The starting design is a nanobody (VHH) set against a largely helical surface of a soluble lytic murein transglycosylase-like protein from Rhodanobacter.

Target sequence: MGGVLVLACLMGAPAHAQHSANECVAGAAQHYRVHPAVILAVMRQEGGRVGQVSTNRNGTYDIGPMQINSSHLSELSRYGISRAALLNDGCLNIYIGTWLLKREMVASGSLWSGIGQYHSHTPSLSIDYQWRIWRRLKQLADGR

Starting nanobody: EVQLVESGGGLVQAGGSLRLSCVASGITSRLKFMAWYRQPPGNERDWVATIAFSSTNYADSVKGRFTVSRDNAKNTLYLQMNSLEPEDTATYYCWDLFSEIWGQGTLVTVSS

Backbone model:
């Protein structure tokens, strides 16, 4: 089953992928104590979805709904988490992405610094990302 | 709070089989993200197998011989170990990624 089939499930409201994505966000938010709106904002800003790989100019690539950077693959492999699983299992991707996001928040001691560093540890790129996420949070608060 | 208790270890002849169990308490895990590790005598803990949502994965050294599974109704993670080799001798631990909790371990000794 490729990730392309996810859209059909929204119409039948099955117990599978699309409702599961919102449930996965809620579960990850609860588990890691990250507000679900922040997770949703990151997902909207990244524009990722199951099955998606996005290449970066530095030769790395970003994987799935949270656009998890390929630089994490070596570490994740020590937990038995493969590239294929991150690409094809949307709930796994959301949980791992939220774990990585929370880890940056804890490491920096700040919600917003953590959000920026999820994207890049380069200060200018980190700060720019924080503003992009803030705009997404505003859109979510406004019902858009 | 999650607690993990492994069982099923013991002494087995090479070529034999064992099934390890890891009983979880604490409903928050629901066995979504569980792994088996092993620590051979005098060595560091090595990854063995992972079961995560719909995905499973295995270390190369155990592929085709070991199978990870779970029974959510019993809050139990399993590791079926077949065609055991002396190099499989280790203390086996289950691990829950989301709570970052380890079990106490169960010793497997494979004699030649």
């Amino acid at each position: 089953m490729g990730g392309v089939l996810v859209l059909a499930c929204l119409m039948g409201a099955p117990a599978h992928a699309q409702h599961s994505a919102n449930e996965c966000v809620a579960g990850a938010a609860q588990h890691y104590r990250v507000h679900p709106a922040v997770i949703l904002a990151v997902m909207r800003q990244e524009g990722g979805r199951v099955g998606q790989v996005s290449t970066n100019r530095n030769g790395t690539y970003d994987i799935g709904p949270m656009q998890i950077n390929s630089s994490h693959l070596s570490e994740l492999s020590r937990y038995g988490i493969s590239r294929a699983a991150l690409l094809n299992d949307g709930c796994l991707n959301i949980y791992i992405g939220t774990w990585l996001l929370k880890r940056e928040m804890v490491a920096s001691g700040s919600l917003w610094s953590g959000i920026g560093q999820y994207h890049s540890h380069t200060p200018s790129l980190s700060i720019d990302y924080q503003w992009r996420i803030w705009r997404r949070l505003k859109q979510l608060a406004d019902g858009r | 709070e999650v607690q993990l208790v492994e069982s099923g270890g013991g002494l087995v002849q090479a070529g034999g089989s064992l099934r390890l169990s890891c009983v979880a308490s604490g409903i928050t895990s629901r066995l979504k993200f569980m792994a088996w590790y092993r620590q051979p005598p005098g060595n560091e803990r090595d990854w063995v197998a992972t079961i995560a949502f719909s995905s499973t994965n295995y270390a190369d050294s155990v592929k085709g011989r070991f199978t990870v599974s779970r029974d959510n109704a019993k809050n139990t993670l399993y590791l079926q170990m077949n065609s055991l080799e002396p190099e499989d001798t280790a203390t086996y631990y289950c691990w829950d990624l989301f709570s970052e909790i380890w079990g106490q371990g169960t010793l497997v000794t494979v004699s030649s």

Residues are numbered sequentially along each chain, not by an antibody scheme. The nanobody's framework (Y37, W47), with T50 and N57 of CDR2, meets the target's R78–G80 stretch. F33 of CDR1 lies on target I81 and L92. In CDR2, F53 covers target C91, L92 and Y95, while S54 hydrogen-bonds to target D89. In CDR3, W95 rests on target Y79, and F98 on target H31, Y32 and Y95.

All structures and binding outcomes here come from prediction, not measurement. Each candidate changes the best nanobody so far, called the parent, and is compared with it.

The first candidate combines N57S and S99M. N57 hydrogen-bonds to the backbone of target G80, and S99 grazes target H31. The pair is expected to reduce affinity sharply, and no reliable pose emerges. Serine may be too short to reach G80, though methionine could also be responsible.

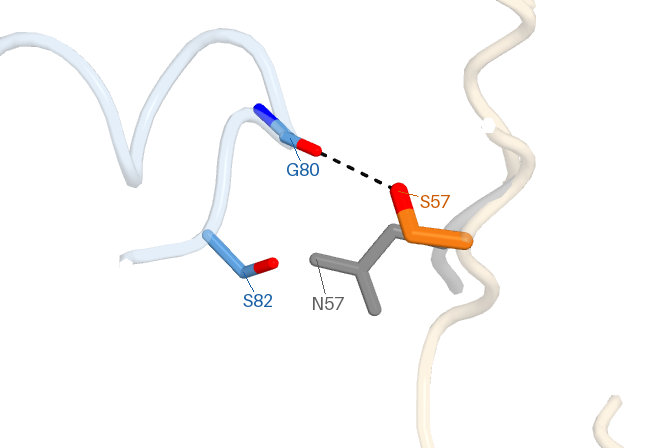
N57S near target G80 and S82, with the old side chain gray, the new one orange and target residues blue. Here and below, any dashes link polar atoms that lie close in one sampled model; a bond that most other predictions lack is treated as absent in the text.

S54P replaces a serine that bonds to target D89 through both backbone and side chain. A large reduction in affinity is expected, with no dependable pose. Proline has neither an amide hydrogen nor a hydroxyl, so it probably forfeits both bonds.

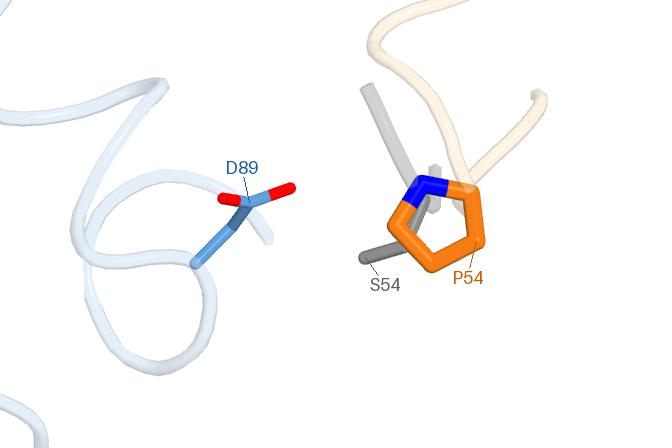
S54P, laid onto the parent's pose, beside target D89.

F98L and S99Q alter the CDR3 ring lying on target H31, Y32 and Y95, and its neighbor at the edge of H31. Together they are expected to enhance affinity, and this candidate becomes the parent. L98 keeps the backbone bond to H31 and the packing on H31 and Y95, while Q99 only brushes H31. These contacts do not explain the gain.

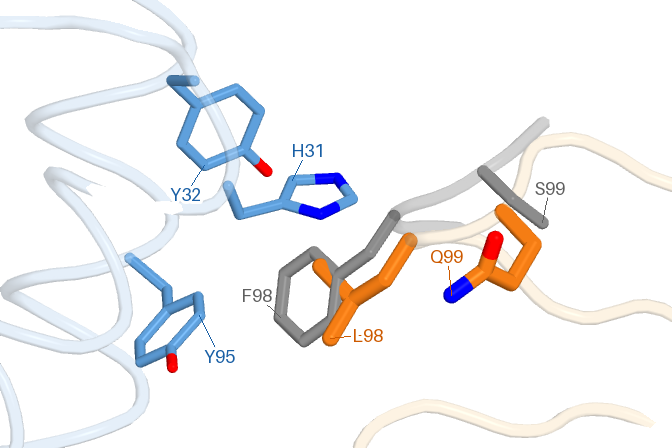
F98L and S99Q with target H31, Y32 and Y95.

Next come A52Y and F53R. A52 lightly touches target D89 and L92, and F53 covers C91, L92 and Y95. Expected affinity is greatly reduced, and the complex cannot be modelled reliably. Tyrosine may crowd the helix, or arginine's charge may suit the nonpolar patch poorly.

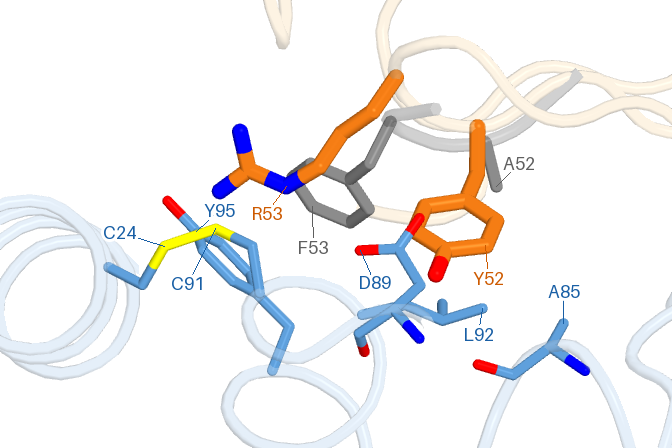
F53R and A52Y, laid onto the parent's pose, near target D89, C91, L92 and Y95.

S55W exchanges another CDR2 serine that hydrogen-bonds to target D89. This change is expected to reduce affinity severely and leaves the pose uncertain. The bulky indole likely cannot take the place of a small hydroxyl beside the carboxylate.

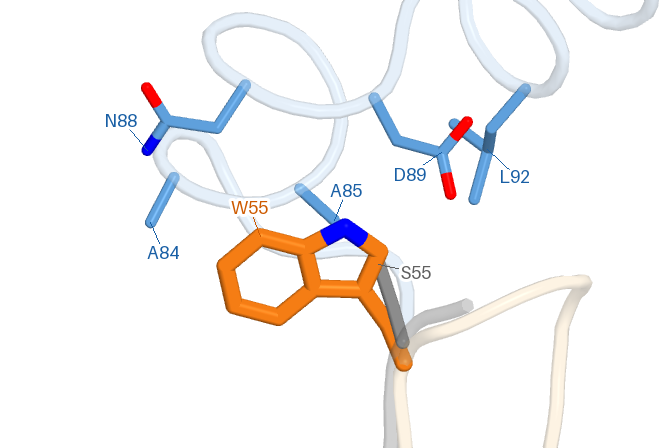
S55W near target A85, N88, D89 and L92.

F53K changes only the ring over target C91, L92 and Y95. The expected result is a steep reduction in affinity. K53 keeps C91 and adds a backbone bond to D89, but loses L92 and Y95. Binder F33 shifts from target I81 toward Y95, and A52 and S55 gain contacts. Evidently these cannot make up for a flat, nonpolar ring.

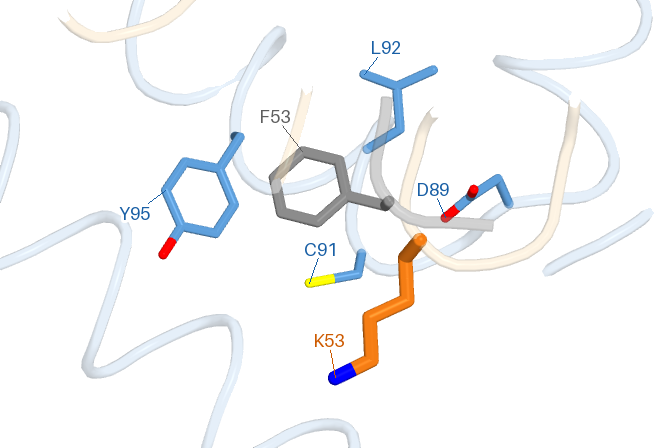
F53K with target D89, C91, L92 and Y95.

A52R and S55H enlarge the alanine near target D89 and L92 and the serine bonded to D89. They are expected to reduce affinity drastically, with no trustworthy pose. Although arginine could in principle pair with the aspartate, there may be too little room for one or both side chains.

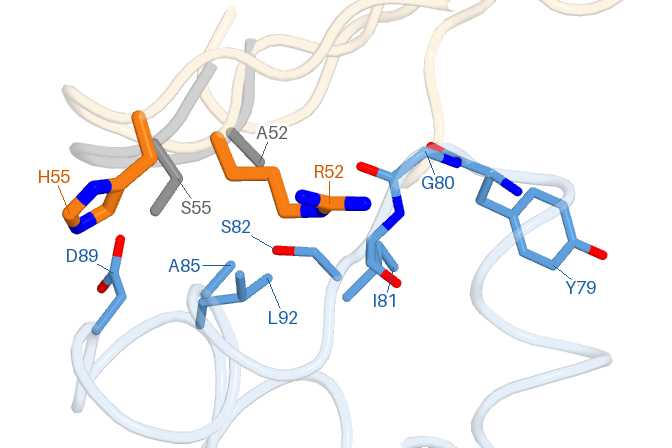
A52R and S55H, laid onto the parent's pose, near target A85, D89 and L92.

L97F replaces a CDR3 leucine resting on target Y79. It is expected to enhance affinity greatly and is carried forward. F97 keeps Y79 and also reaches target I96 and W99, while binder S55 gains a backbone bond to D89. The ring probably fills a hydrophobic hollow that leucine only partly occupies.

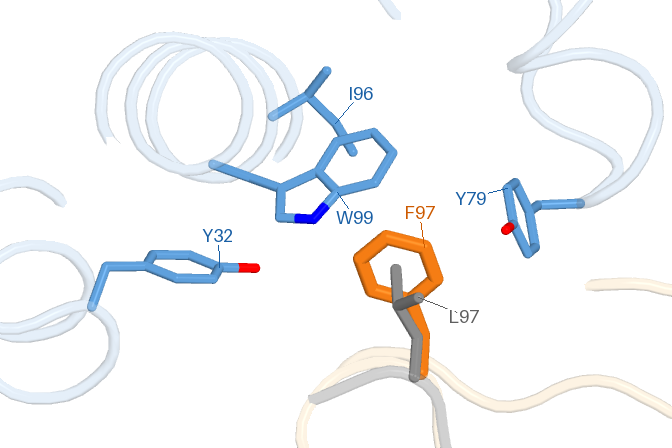
L97F among target Y32, Y79, I96 and W99.

N57Q and F97G change the asparagine bonded to target G80 and the ring against Y79, I96 and W99. Affinity is expected to be much reduced. Q57 bonds to target S82 instead, and G97 makes no lasting contact, although binder W95 picks up Y79. Emptying the hollow is a likely cost, but the two effects cannot be separated.

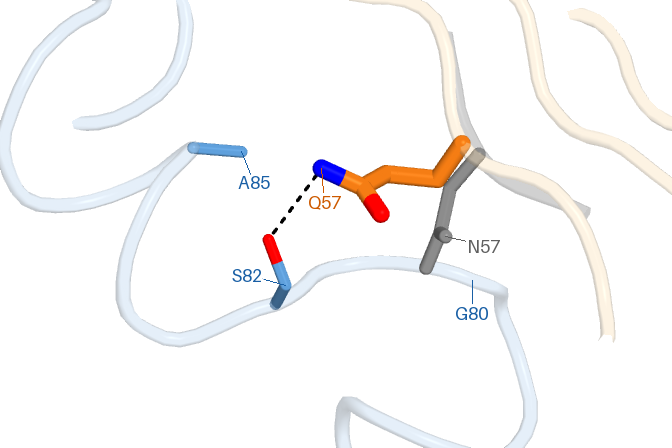
N57Q near target G80, S82 and A85.

Another candidate pairs F33L with F97N. F33 now touches target I81, L92 and I96, and F97 touches Y79, I96 and W99. The combination is expected to reduce affinity. L33 retains only L92, N97 scarcely meets Y79, and binder W47 loses Y79, while CDR2 gains contacts with D89. A small polar amide seems a poor match for the hollow.

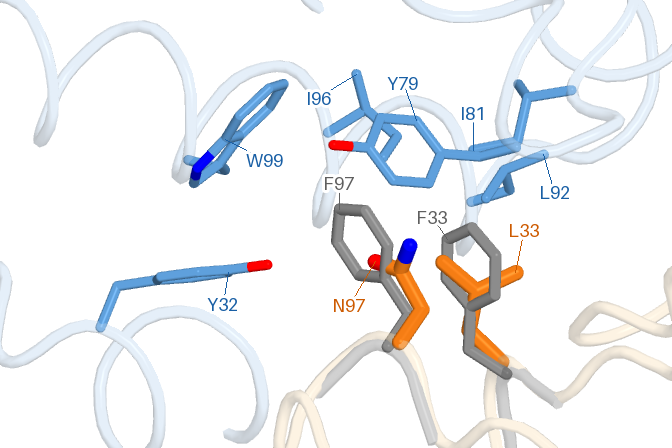
F33L and F97N with target Y79, I81, L92, I96 and W99.

R30G and F33L both lie in CDR1, where R30 has no persistent target contact and F33 meets target I81, L92 and I96. An enhancement of affinity is expected, making this the new parent. G30 stays clear of the target and L33 again keeps only L92. However, binder K32 now lies on target Y95, F53 gains a backbone bond to D89, and S55 packs against D89. The loops may settle better, though neither change can be credited alone. The result also points to F97N as the liability in the previous candidate.

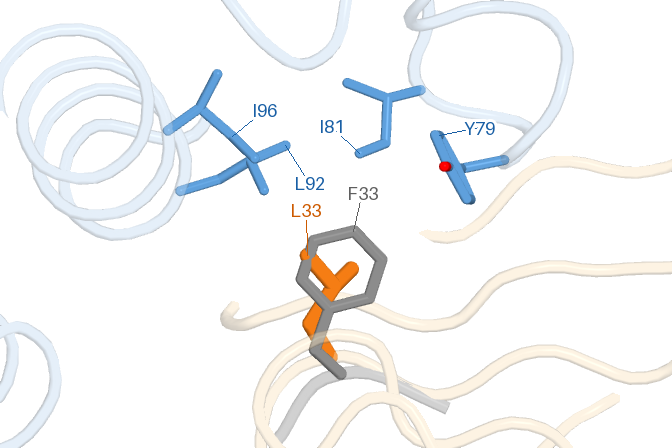
F33L near target Y79, I81, L92 and I96.

L33F and F97I alter the leucine on target L92 and the ring that now spans Y79, I81, I96 and W99. Here a major reduction in affinity is expected, and no convincing pose is found. Isoleucine is hydrophobic, but its branched shape may fill the hollow poorly, and the restored F33 may contribute.

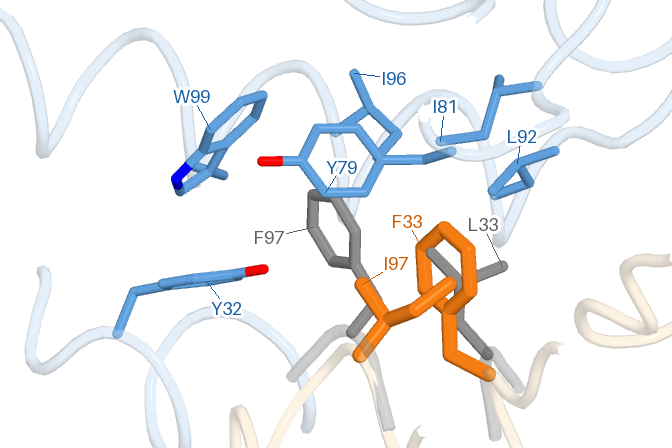
F97I and L33F with target Y79, I81, L92, I96 and W99.

F53H swaps the ring on target C91, L92 and Y95, at a position whose backbone bonds to D89. The swap is expected to reduce affinity. H53 holds the bond and C91 but, like lysine, loses L92 and Y95. A smaller, more polar ring apparently covers this patch less well.

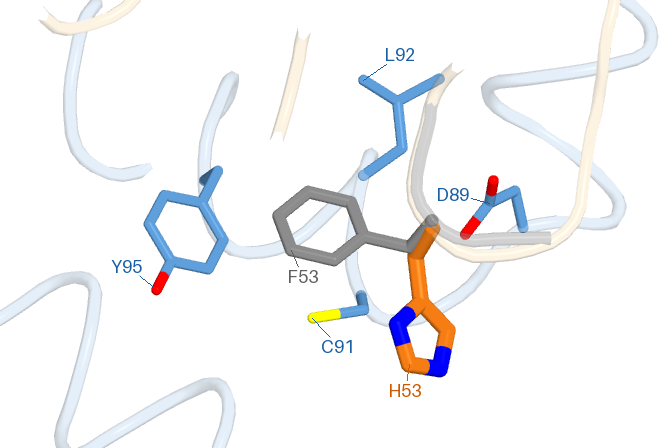
F53H with target D89, C91, L92 and Y95.

F53Y and S54Y change that same phenylalanine and the serine doubly bonded to target D89. Reduced affinity is the expected outcome. Both tyrosines reach target H19, Y53 hydrogen-bonds to target Y95, and Y54 adds Q18 and bonds to H19. Yet the packing of position 53 on L92 and the side-chain bond from 54 to D89 disappear. The new peripheral contacts seem worth less than the central ones lost.

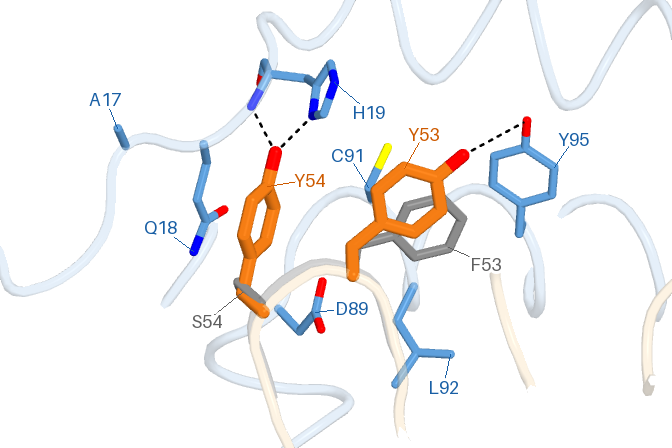
F53Y and S54Y with target Q18, H19, D89, C91, L92 and Y95.

L33F and A52G modify two residues that both lean on target L92. The pair is expected to reduce affinity. F33 spreads over target L92, Y95 and I96, whereas G52 leaves L92 and just grazes D89. Losing the methyl group may loosen CDR2, or the larger ring may disturb the fit.

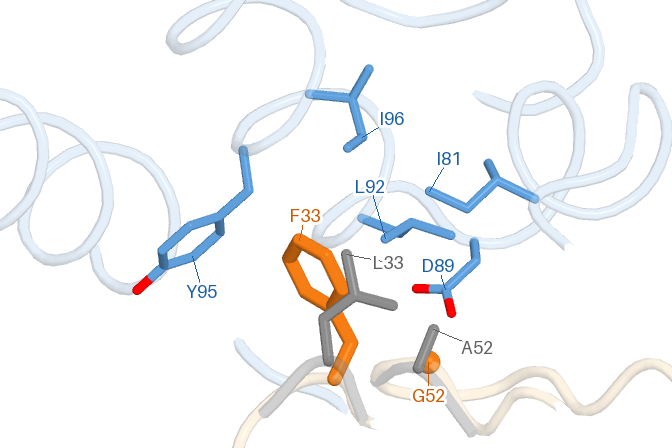
L33F and A52G near target I81, D89, L92, Y95 and I96.

A52V and W95T replace the alanine on target L92 and the tryptophan on target Y79. Affinity is expected to be heavily reduced, and the pose is unresolved. Valine may be too wide for its space, or threonine too small to cover Y79.

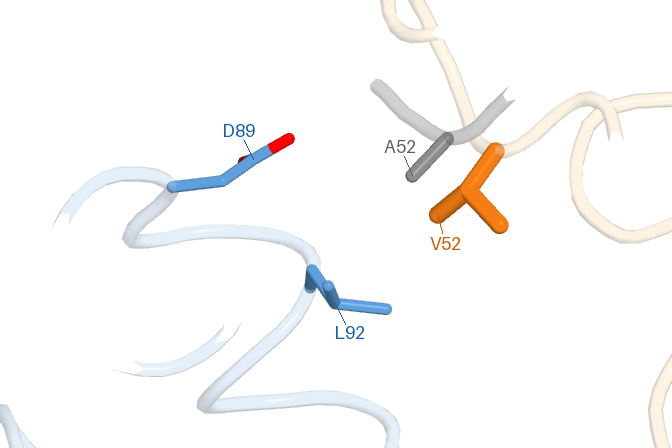
A52V beside target D89 and L92.

The best design overall carries R30G, F33L, L97F, F98L and S99Q. Its interface is predicted with confidence, and it is expected to have greatly enhanced affinity over the start.

Final nanobody: EVQLVESGGGLVQAGGSLRLSCVASGITSGLKLMAWYRQPPGNERDWVATIAFSSTNYADSVKGRFTVSRDNAKNTLYLQMNSLEPEDTATYYCWDFLQEIWGQGTLVTVSS

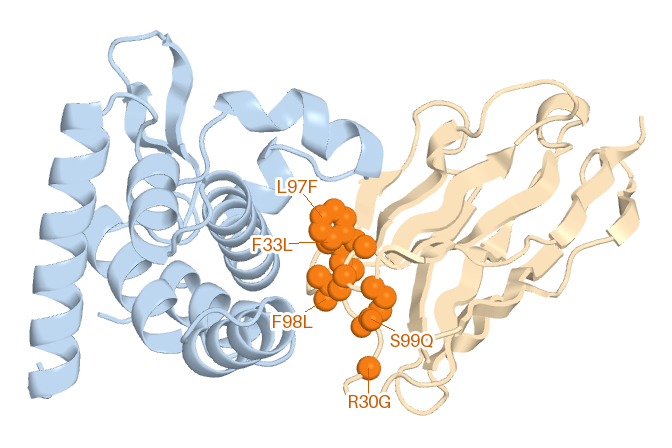
The final complex, with the target pale blue, the nanobody pale orange and side chains that differ from the start as orange spheres.

Against this target, the predictions favor two well-placed phenylalanines: binder F97 in the hollow formed by target Y79, I81, I96 and W99, and binder F53 across target C91, L92 and Y95. Target D89 is best served by small hydrogen-bond donors, the serines at binder 54 and 55.

Support from changes made in pairs is less certain. It favors a compact A52 and L33 against target L92, L98 against target H31, Y32 and Y95, and keeping W95 on target Y79 and N57 bonded to G80. Binder Y37, W47 and T50 also hold the target's R78–G80 stretch, but are never varied.

The predictions argue against charged or polar replacements at binder 53, small or nonaromatic residues at 97, proline at 54, and bulk at 52 or 55. Extra contacts at the rim do not appear to repay the loss of central packing and bonds to D89.